Tuning a nanobody against the IclR-ED domain of TsaQ1/TsaQ2

A phenylalanine on a helix, among mostly polar neighbours, marks the site explored here on the IclR-ED domain of the HTH-type transcriptional regulator TsaQ1/TsaQ2 from Comamonas testosteroni. The binder is a nanobody of 121 residues. Every structure and binding outcome below comes from computation rather than experiment.

Target sequence: LQRIARPHMEALSQRFGLTVTMGTRDRLSVVLLEVCRPPSLAQLVVNFDAGTHMPLSQTALGLASLVNSPVKDREQVIEGLRKQLGDQWVEARNRIERAHQEHERYGYIVSQRSLGRDVSGVAVGMVPMGSNTPYVFHMAGPSNQMPLSLMRSDMGPALKQMVQDIQAEMRA

Starting nanobody, numbered sequentially rather than by an antibody scheme: QVQLVESGGGLVQPGGSLRLSCAASGFTFSDHFMNWVRQPPGKGLEWVSGINGHTGVATYADSVEGRFTIIRDNDKKMVYLQMTSLKTEDTAVYYCARYSKGKGPFGLAHEGQGTQVTVSS

Modelled complex:
Amino acid sequence: LQRIARPHMEALSQRFGLTVTMGTRDRLSVVLLEVCRPPSLAQLVVNFDAGTHMPLSQTALGLASLVNSPVKDREQVIEGLRKQLGDQWVEARNRIERAHQEHERYGYIVSQRSLGRDVSGVAVGMVPMGSNTPYVFHMAGPSNQMPLSLMRSDMGPALKQMVQDIQAEMRA
Amino acid sequence: QVQLVESGGGLVQPGGSLRLSCAASGFTFSDHFMNWVRQPPGKGLEWVSGINGHTGVATYADSVEGRFTIIRDNDKKMVYLQMTSLKTEDTAVYYCARYSKGKGPFGLAHEGQGTQVTVSS
């Protein structure tokens, strides 16, 4: 998967001047497996590194992993999140519900100013044949470079198309 | 409704310069990442350059970086491509493009006829 995905991720990262990542769920977080960013990135504020754990309920990346998970796995993860988050669970539940609606409507999920920071992102899940756990692809960067209008008109659809192209190439 | 009209192409010698223009209408121009794509003879579309409508941050394909400059004017709804140090490999029809539910590479669609750039001795 990573060998097929990386050229696509590099091209998309270069086109938008944004960080493009691929990850998979590990318990209550997403572990980043591939990270592509353009070499000249003084204008990219956020750096993601391979091996970094990202929260499930606070980013488009984490939410995309969750909504694309099989029902039994999702129920177990949701119970774990409810225990972990305590009083903050209601807000996380609302984000998860909204993410389901976005996934159904657009095929991608957005986050604006996530993690209490000036970072925005868009994410798409991909479930390979024979896997119970989805991979997720994410494009992220400074929020001023990723207003919602651009995420809806350009970045989300482009990321979705990239994932479809990767899936088609894996079947060849 | 959406219209993208390219102009400024022509015949130039290697090492020459051209400036391409794109007039846009029928959509909220500043809401789109605008791009130049090109189609060399007998080949598919390739992405050349893009520019963020909100910040003006520009991006370039490796093959043109340092030689081409993309510029946008949101007030006039124009995108430009300043090309210098042109090579025979730059010969193509050039299109200005935005994302839509089109069929181009990376989901890019073009609406105009494009403008021909021919670099020849």

That phenylalanine is the target's Phe16, which follows Gln14 and Arg15 and lies near a helical stretch carrying Leu150, Asp154 and Met155. The nanobody spans both regions. Each variant is made from the best design so far, called the parent, and judged against it.

The first variant is H32R/F33W. The binder's His32 hydrogen-bonds to target Asp154, and its Phe33 rests against target Phe16 and Asp154. Our model suggests that the pair greatly enhances recognition, and it becomes the parent. Arg32 forms a salt bridge with Asp154 and touches target Ser153, while Trp33 extends to target Leu150 and Met155. Charge pairing and broader hydrophobic coverage are both plausible reasons, though their shares cannot be separated.

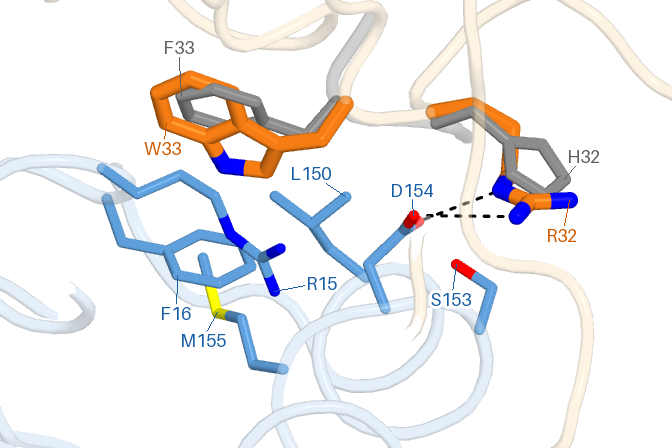
H32R/F33W near target Phe16, Leu150, Asp154 and Met155, with old side chains gray, new ones orange and target residues blue. In every panel, a dashed line is a polar contact in that particular model; some don't hold up in repeat predictions, and the text doesn't count them.

In N35E/N52Q, the binder's Asn35 only grazes target Arg15, while its Asn52 hydrogen-bonds to the backbone of target Gln145. The substitutions are predicted to render the binder far less potent than the parent. No reliable pose emerges, so there are no new contacts to read. Glutamine may be too long to keep that backbone bond.

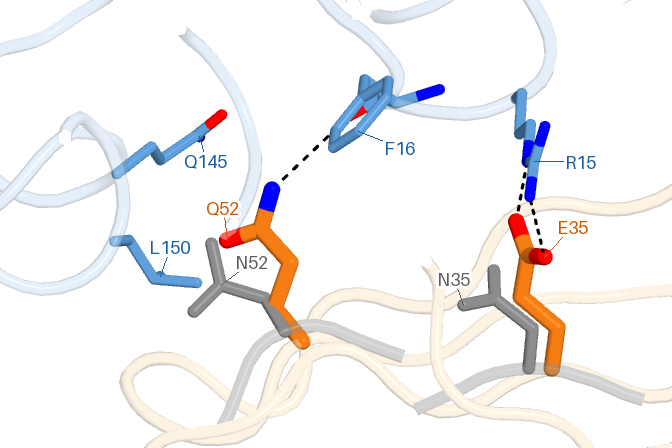
N35E/N52Q with target Arg15, Phe16, Gln145 and Leu150.

T59K/Y99D changes the binder's Thr59, which lies against target Arg15 and bonds to its backbone, and Tyr99, which contacts target Asp154 and Pro157. On this prediction, binding would be much weaker. The docking is uncertain, but lysine near Arg15 and aspartate near Asp154 would each bring like charges together.

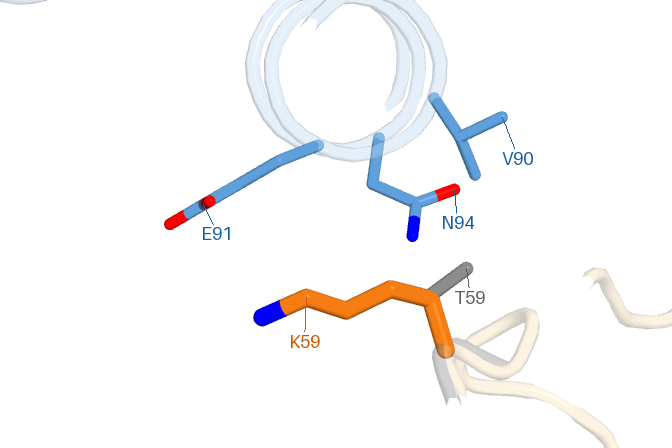
T59K, with the old binder overlaid on the new pose, near target Val90, Glu91 and Asn94.

W33Y/H54M replaces Trp33, set among target Phe16, Leu150, Asp154 and Met155, and His54, which touches target Pro147 and Leu150 and hydrogen-bonds to Ser149. Compared with the parent, the variant is predicted to reduce affinity sharply. It finds no dependable placement. Tyrosine may cover the hydrophobic patch less well, although the loss of histidine could also matter.

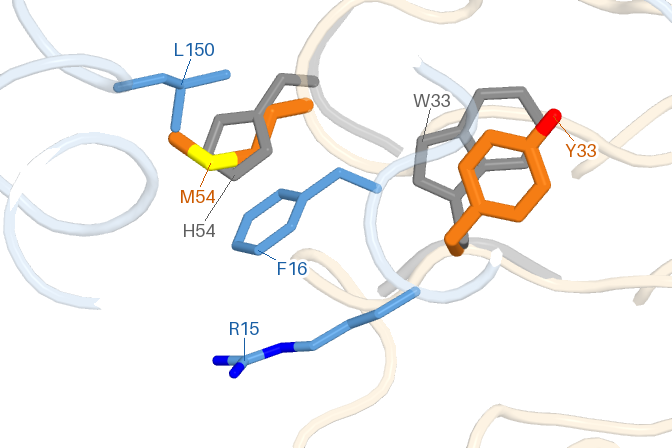
W33Y/H54M, with the old binder overlaid on the new pose, near target Arg15, Phe16 and Leu150.

W33K/G102Q alters the same tryptophan along with the binder's Gly102, which has no consistent target contact. The computed call is binding much weakened relative to the parent. With no trustworthy structure, we can only infer that a charged lysine is a poor replacement for an aromatic ring beside target Phe16.

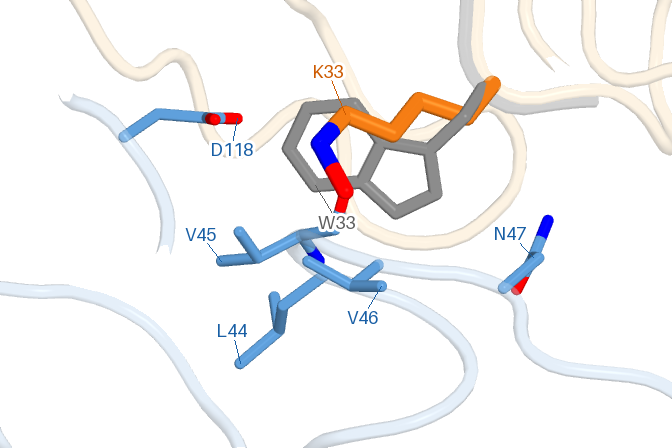
W33K, with the old binder superposed on the new pose, near target Leu44, Val45, Val46, Asn47 and Asp118.

Y99I/F106Q removes the binder's Tyr99 from beside target Asp154 and Pro157, and replaces Phe106, whose backbone bonds to target Arg15. Introduce these and you get essentially no shift in predicted binding, so the parent stays. Ile99 merely brushes Arg15, while the Gln106 backbone bonds to both Arg15 and target Asp165. Elsewhere, bonds appear to target Ser153 and Asp154 as some contacts with Gln14 vanish, so gains and losses may cancel.

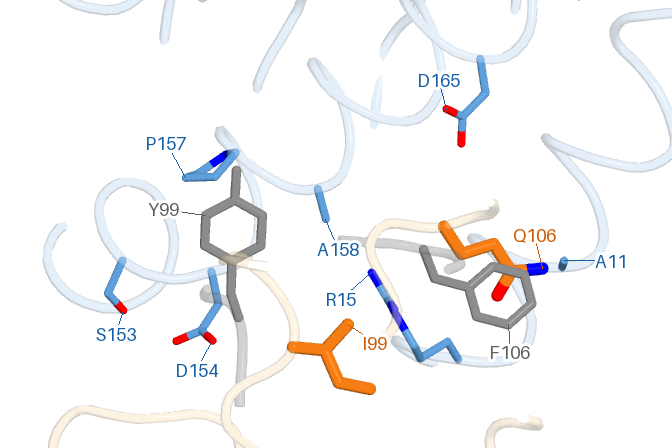
Y99I/F106Q with target Arg15, Asp154, Pro157 and Asp165.

R32Y/W33V exchanges the arginine paired with target Asp154 and the tryptophan against target Phe16. Our model suggests that this severely hinders recognition. The complex cannot be placed with confidence. Tyrosine cannot form a salt bridge and valine has little of tryptophan's reach, so either could be responsible.

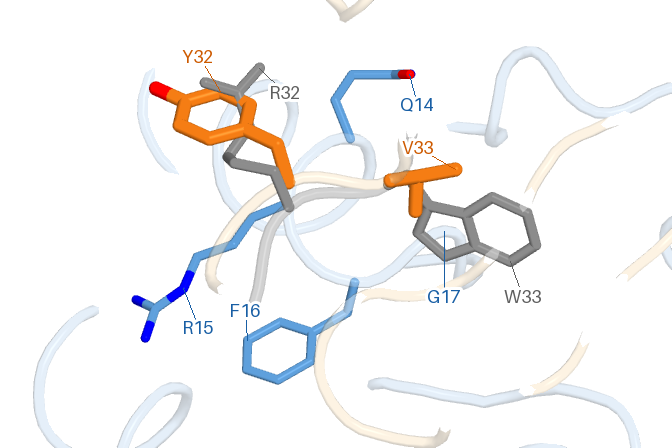
R32Y/W33V, with the old binder laid onto the new pose, near target Gln14, Arg15, Phe16 and Gly17.

V57Q/G102L involves the binder's Val57, which skims target Gln145, and Gly102, which has no steady partner. In the model, these substitutions render the binder far less potent and leave its pose unresolved. The parent's contacts do not explain this. Both variants replacing Gly102 fare badly, so the loop may need glycine's flexibility, but each carries another substitution.

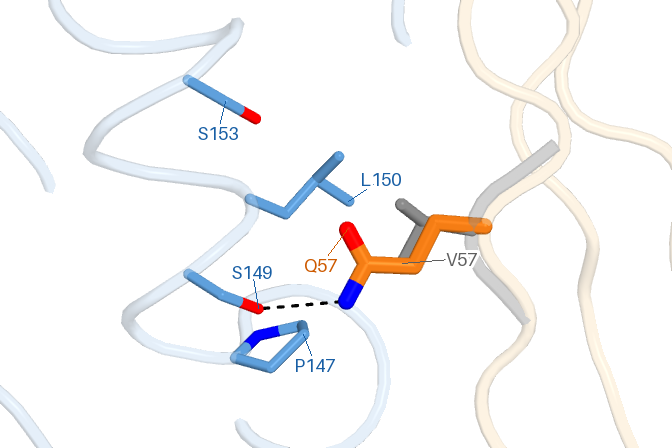
V57Q, with the old binder overlaid on the new pose, near target Pro147, Ser149, Leu150 and Ser153.

D31M/T55L replaces Asp31, in faint contact with target Ser149 and Leu150, and Thr55, which leans on target Gln145. On this prediction, the pair would make binding far weaker. No convincing arrangement results. Perhaps larger hydrophobic side chains are ill suited to this partly polar edge of the site.

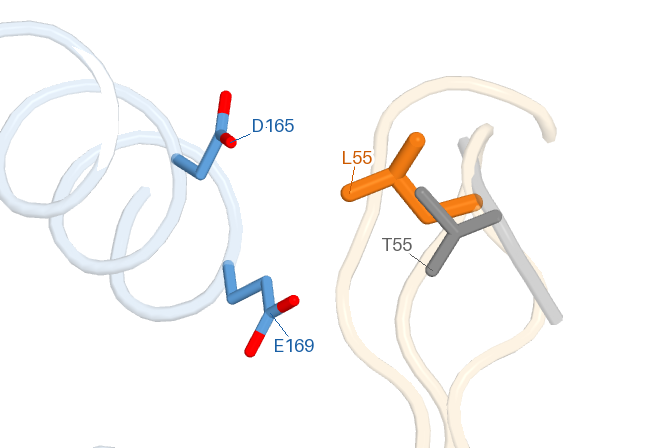
T55L, with the old binder superposed on the new pose, near target Asp165 and Glu169.

H54K/V57T revisits His54, which meets target Pro147, Ser149 and Leu150, and Val57, at the fringe of target Gln145. The variant is predicted to roughly preserve the parent's affinity and is not carried forward. Lys54 keeps only the Pro147 contact, and Thr57 stays marginal. New contacts elsewhere, including a bond from the Gly102 backbone to target Gln161, may compensate.

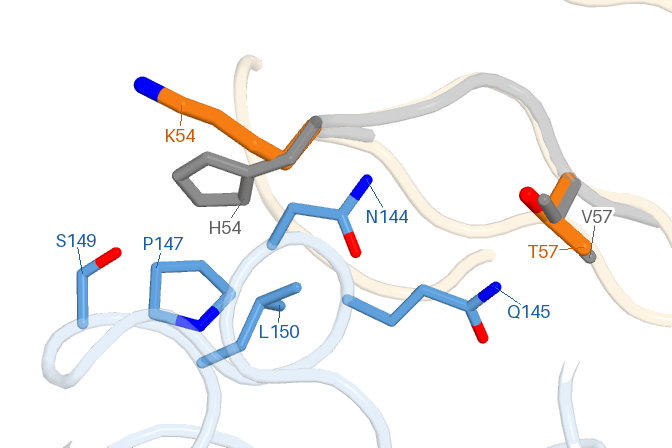
H54K/V57T with target Gln145, Pro147, Ser149 and Leu150.

D31E/W33I lengthens the acid lying near target Ser149 and Leu150, and replaces the tryptophan that reaches from target Phe16 to Met155. The computed call is weakened binding relative to the parent. Glu31 makes only glancing contacts, and Ile33 retains Phe16, Leu150 and Asp154 but loses Met155. The smaller side chain probably fills the patch less completely, despite new packing by the binder's Phe106.

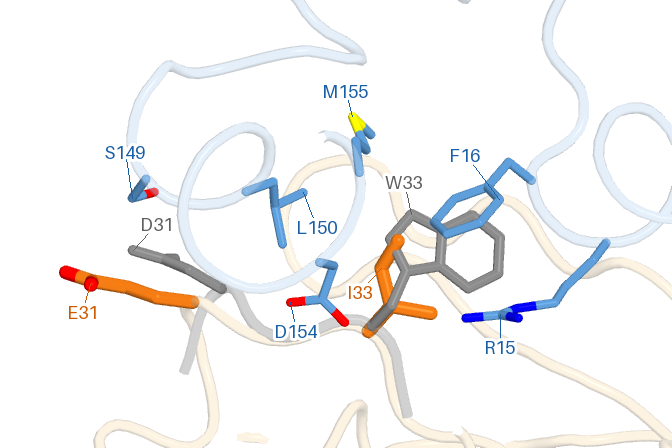
D31E/W33I with target Phe16, Ser149, Leu150, Asp154 and Met155.

R32H/W33I combines the same replacement of Trp33 with a return to histidine at the position salt-bridged to target Asp154. Introduce both and you get a steep decline in predicted binding, with no settled pose. Since Ile33 does less badly in the previous variant, the comparison points to a role for Arg32, though the two also differ at position 31.

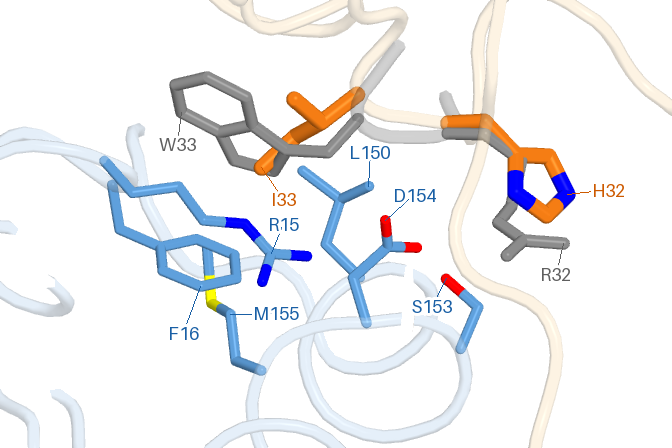
R32H/W33I with target Phe16, Leu150, Ser153, Asp154 and Met155.

T55S/T59Y changes Thr55, against target Gln145, and Thr59, bonded to the backbone of target Arg15. Our model suggests that this strongly hinders recognition, and it offers no reliable geometry. Both variants with a larger residue at 59 do poorly, which hints that a small hydroxyl side chain fits there, although neither isolates that position.

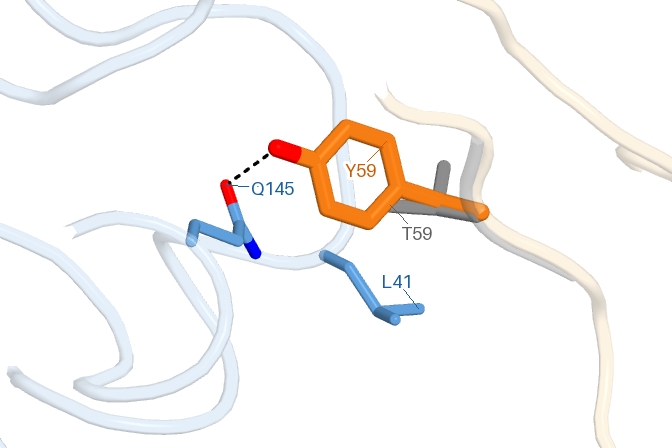
T59Y, with the old binder laid onto the new pose, near target Leu41 and Gln145.

W33F/H54G restores the original ring beside target Phe16 and removes the side chain that meets target Pro147, Ser149 and Leu150. The prediction is that this probably renders the binder less potent than the parent. Phe33 no longer packs against Leu150 or Met155, and Gly54 scarcely reaches Leu150. Thinner hydrophobic coverage would account for a decline.

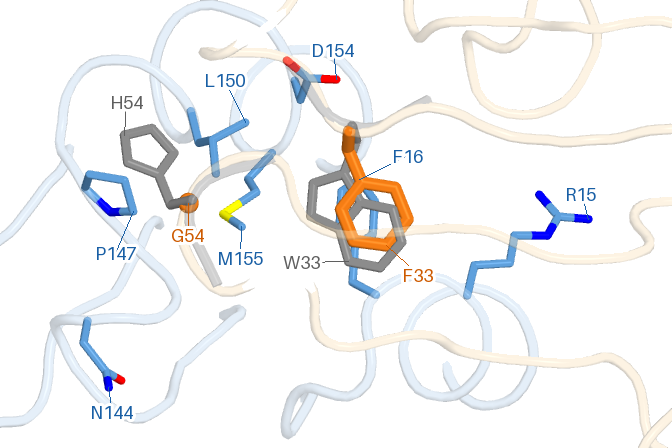
W33F/H54G with target Phe16, Pro147, Leu150, Asp154 and Met155.

D31E/G104S alters Asp31, loosely touching target Ser149 and Leu150, and Gly104, which has no stable target contact. On this prediction, binding would be stronger, and the variant becomes the parent. Glu31 hydrogen-bonds to Ser149, while Ser104 just brushes target Gln161. The binder's Arg32 gains a bond to the backbone of target Ser153, and its Tyr99 trades target Pro157 for Arg15 and Phe16. Glutamate's extra reach may help, but it makes no such bond alongside Ile33, so the credit stays with the pair.

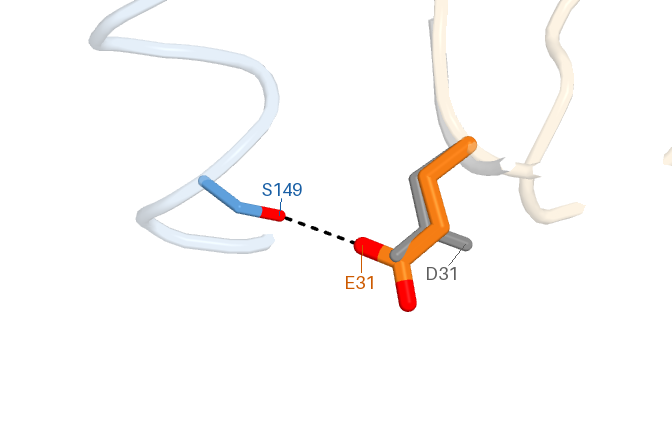
D31E with target Ser149.

R32S/H54M replaces Arg32, now engaged with target Ser153 and Asp154, and His54, which in this parent rests on target Pro147. The variant is predicted to reduce affinity greatly. Its placement is uncertain, but serine can neither match arginine's reach nor complement the acid's charge. Methionine at 54 may contribute too, having appeared in another heavy loss.

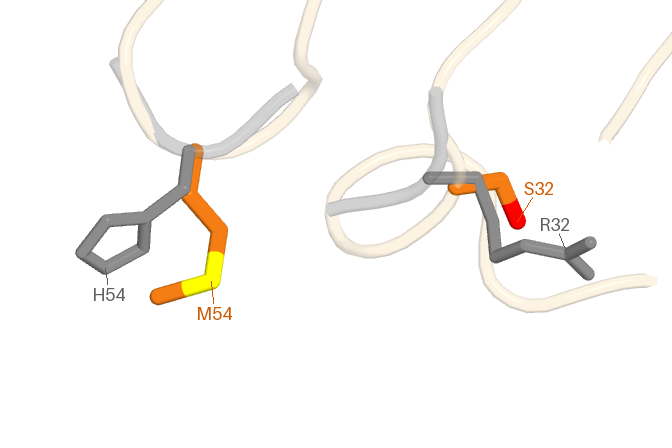
R32S/H54M, with the old binder overlaid on the new pose and no target residue close enough to draw.

Y99F/F106L changes Tyr99, which hydrogen-bonds to target Arg15 and touches Phe16, Asp154 and Ala158, and the binder's Phe106, which lies against Arg15. The computed call is improved binding, and this becomes the parent. Phe99 settles against target Pro157, Ala158 and Gln161, and the Leu106 backbone bonds to Arg15. The binder's Leu108 also meets Arg15, and its Gly102 backbone bonds to Gln161. A ring without a hydroxyl may suit the nonpolar proline and alanine, though either substitution could drive the loop's adjustment.

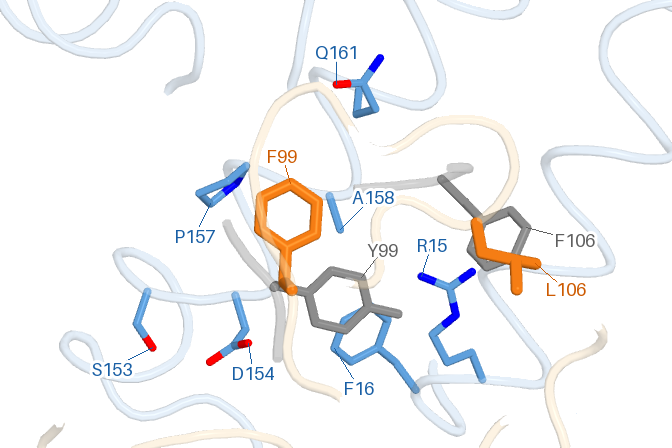
Y99F/F106L with target Arg15, Phe16, Pro157, Ala158 and Gln161.

S104N/P105R replaces Ser104, which in this parent hydrogen-bonds to target Asp165, and Pro105, which grazes the same residue. Introduce these and you get a slight decline in predicted binding, so the parent stays. Asn104 holds no steady contact, and Arg105 only skims target Asp165 and Glu169. The serine's bond seems to be lost without a salt bridge to replace it.

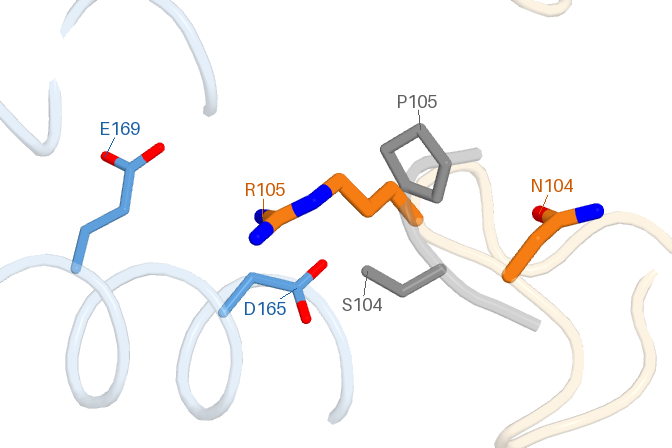
S104N/P105R with target Asp165 and Glu169.

The best design overall carries D31E/H32R/F33W/Y99F/G104S/F106L. It is predicted to bind far better than the start, and its interface is modelled with confidence.

Final sequence: QVQLVESGGGLVQPGGSLRLSCAASGFTFSERWMNWVRQPPGKGLEWVSGINGHTGVATYADSVEGRFTIIRDNDKKMVYLQMTSLKTEDTAVYYCARFSKGKSPLGLAHEGQGTQVTVSS

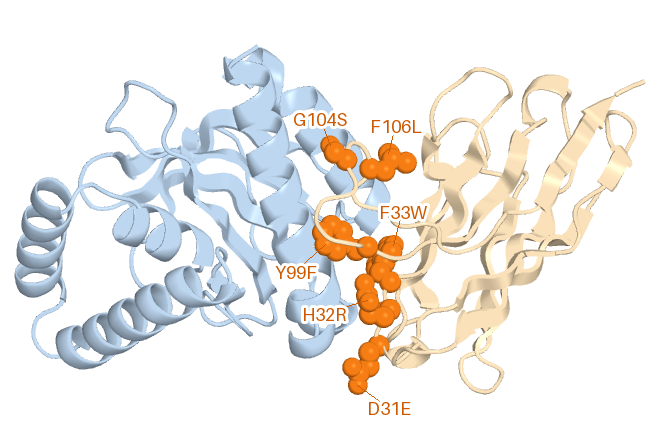
The whole final complex, with the target pale blue, the binder pale orange and side chains that differ from the start as orange spheres.

For this target, the predictions favor above all arginine at binder position 32, paired with target Asp154, and tryptophan at 33, covering target Phe16, Leu150 and Met155. Every variant that gives up either does worse, or probably so, although each also changes another position. Compact polar side chains, Asn52 and Thr59, bond to the target backbone at Gln145 and Arg15, while the binder's Trp47, Tyr60 and Asp62, never varied, hold target Gln14.

Around that core, the predictions favor Phe99 together with Leu106, and Glu31 together with Ser104, whose hydroxyl can reach target Asp165. Position 54 accepts histidine or, alongside Thr57, lysine. They argue against smaller side chains at 33, bulkier ones at 52 and 59, and like charges beside target Arg15 or Asp154. They also suggest caution with Gly102, since a residue with few contacts may still matter to the shape of its loop.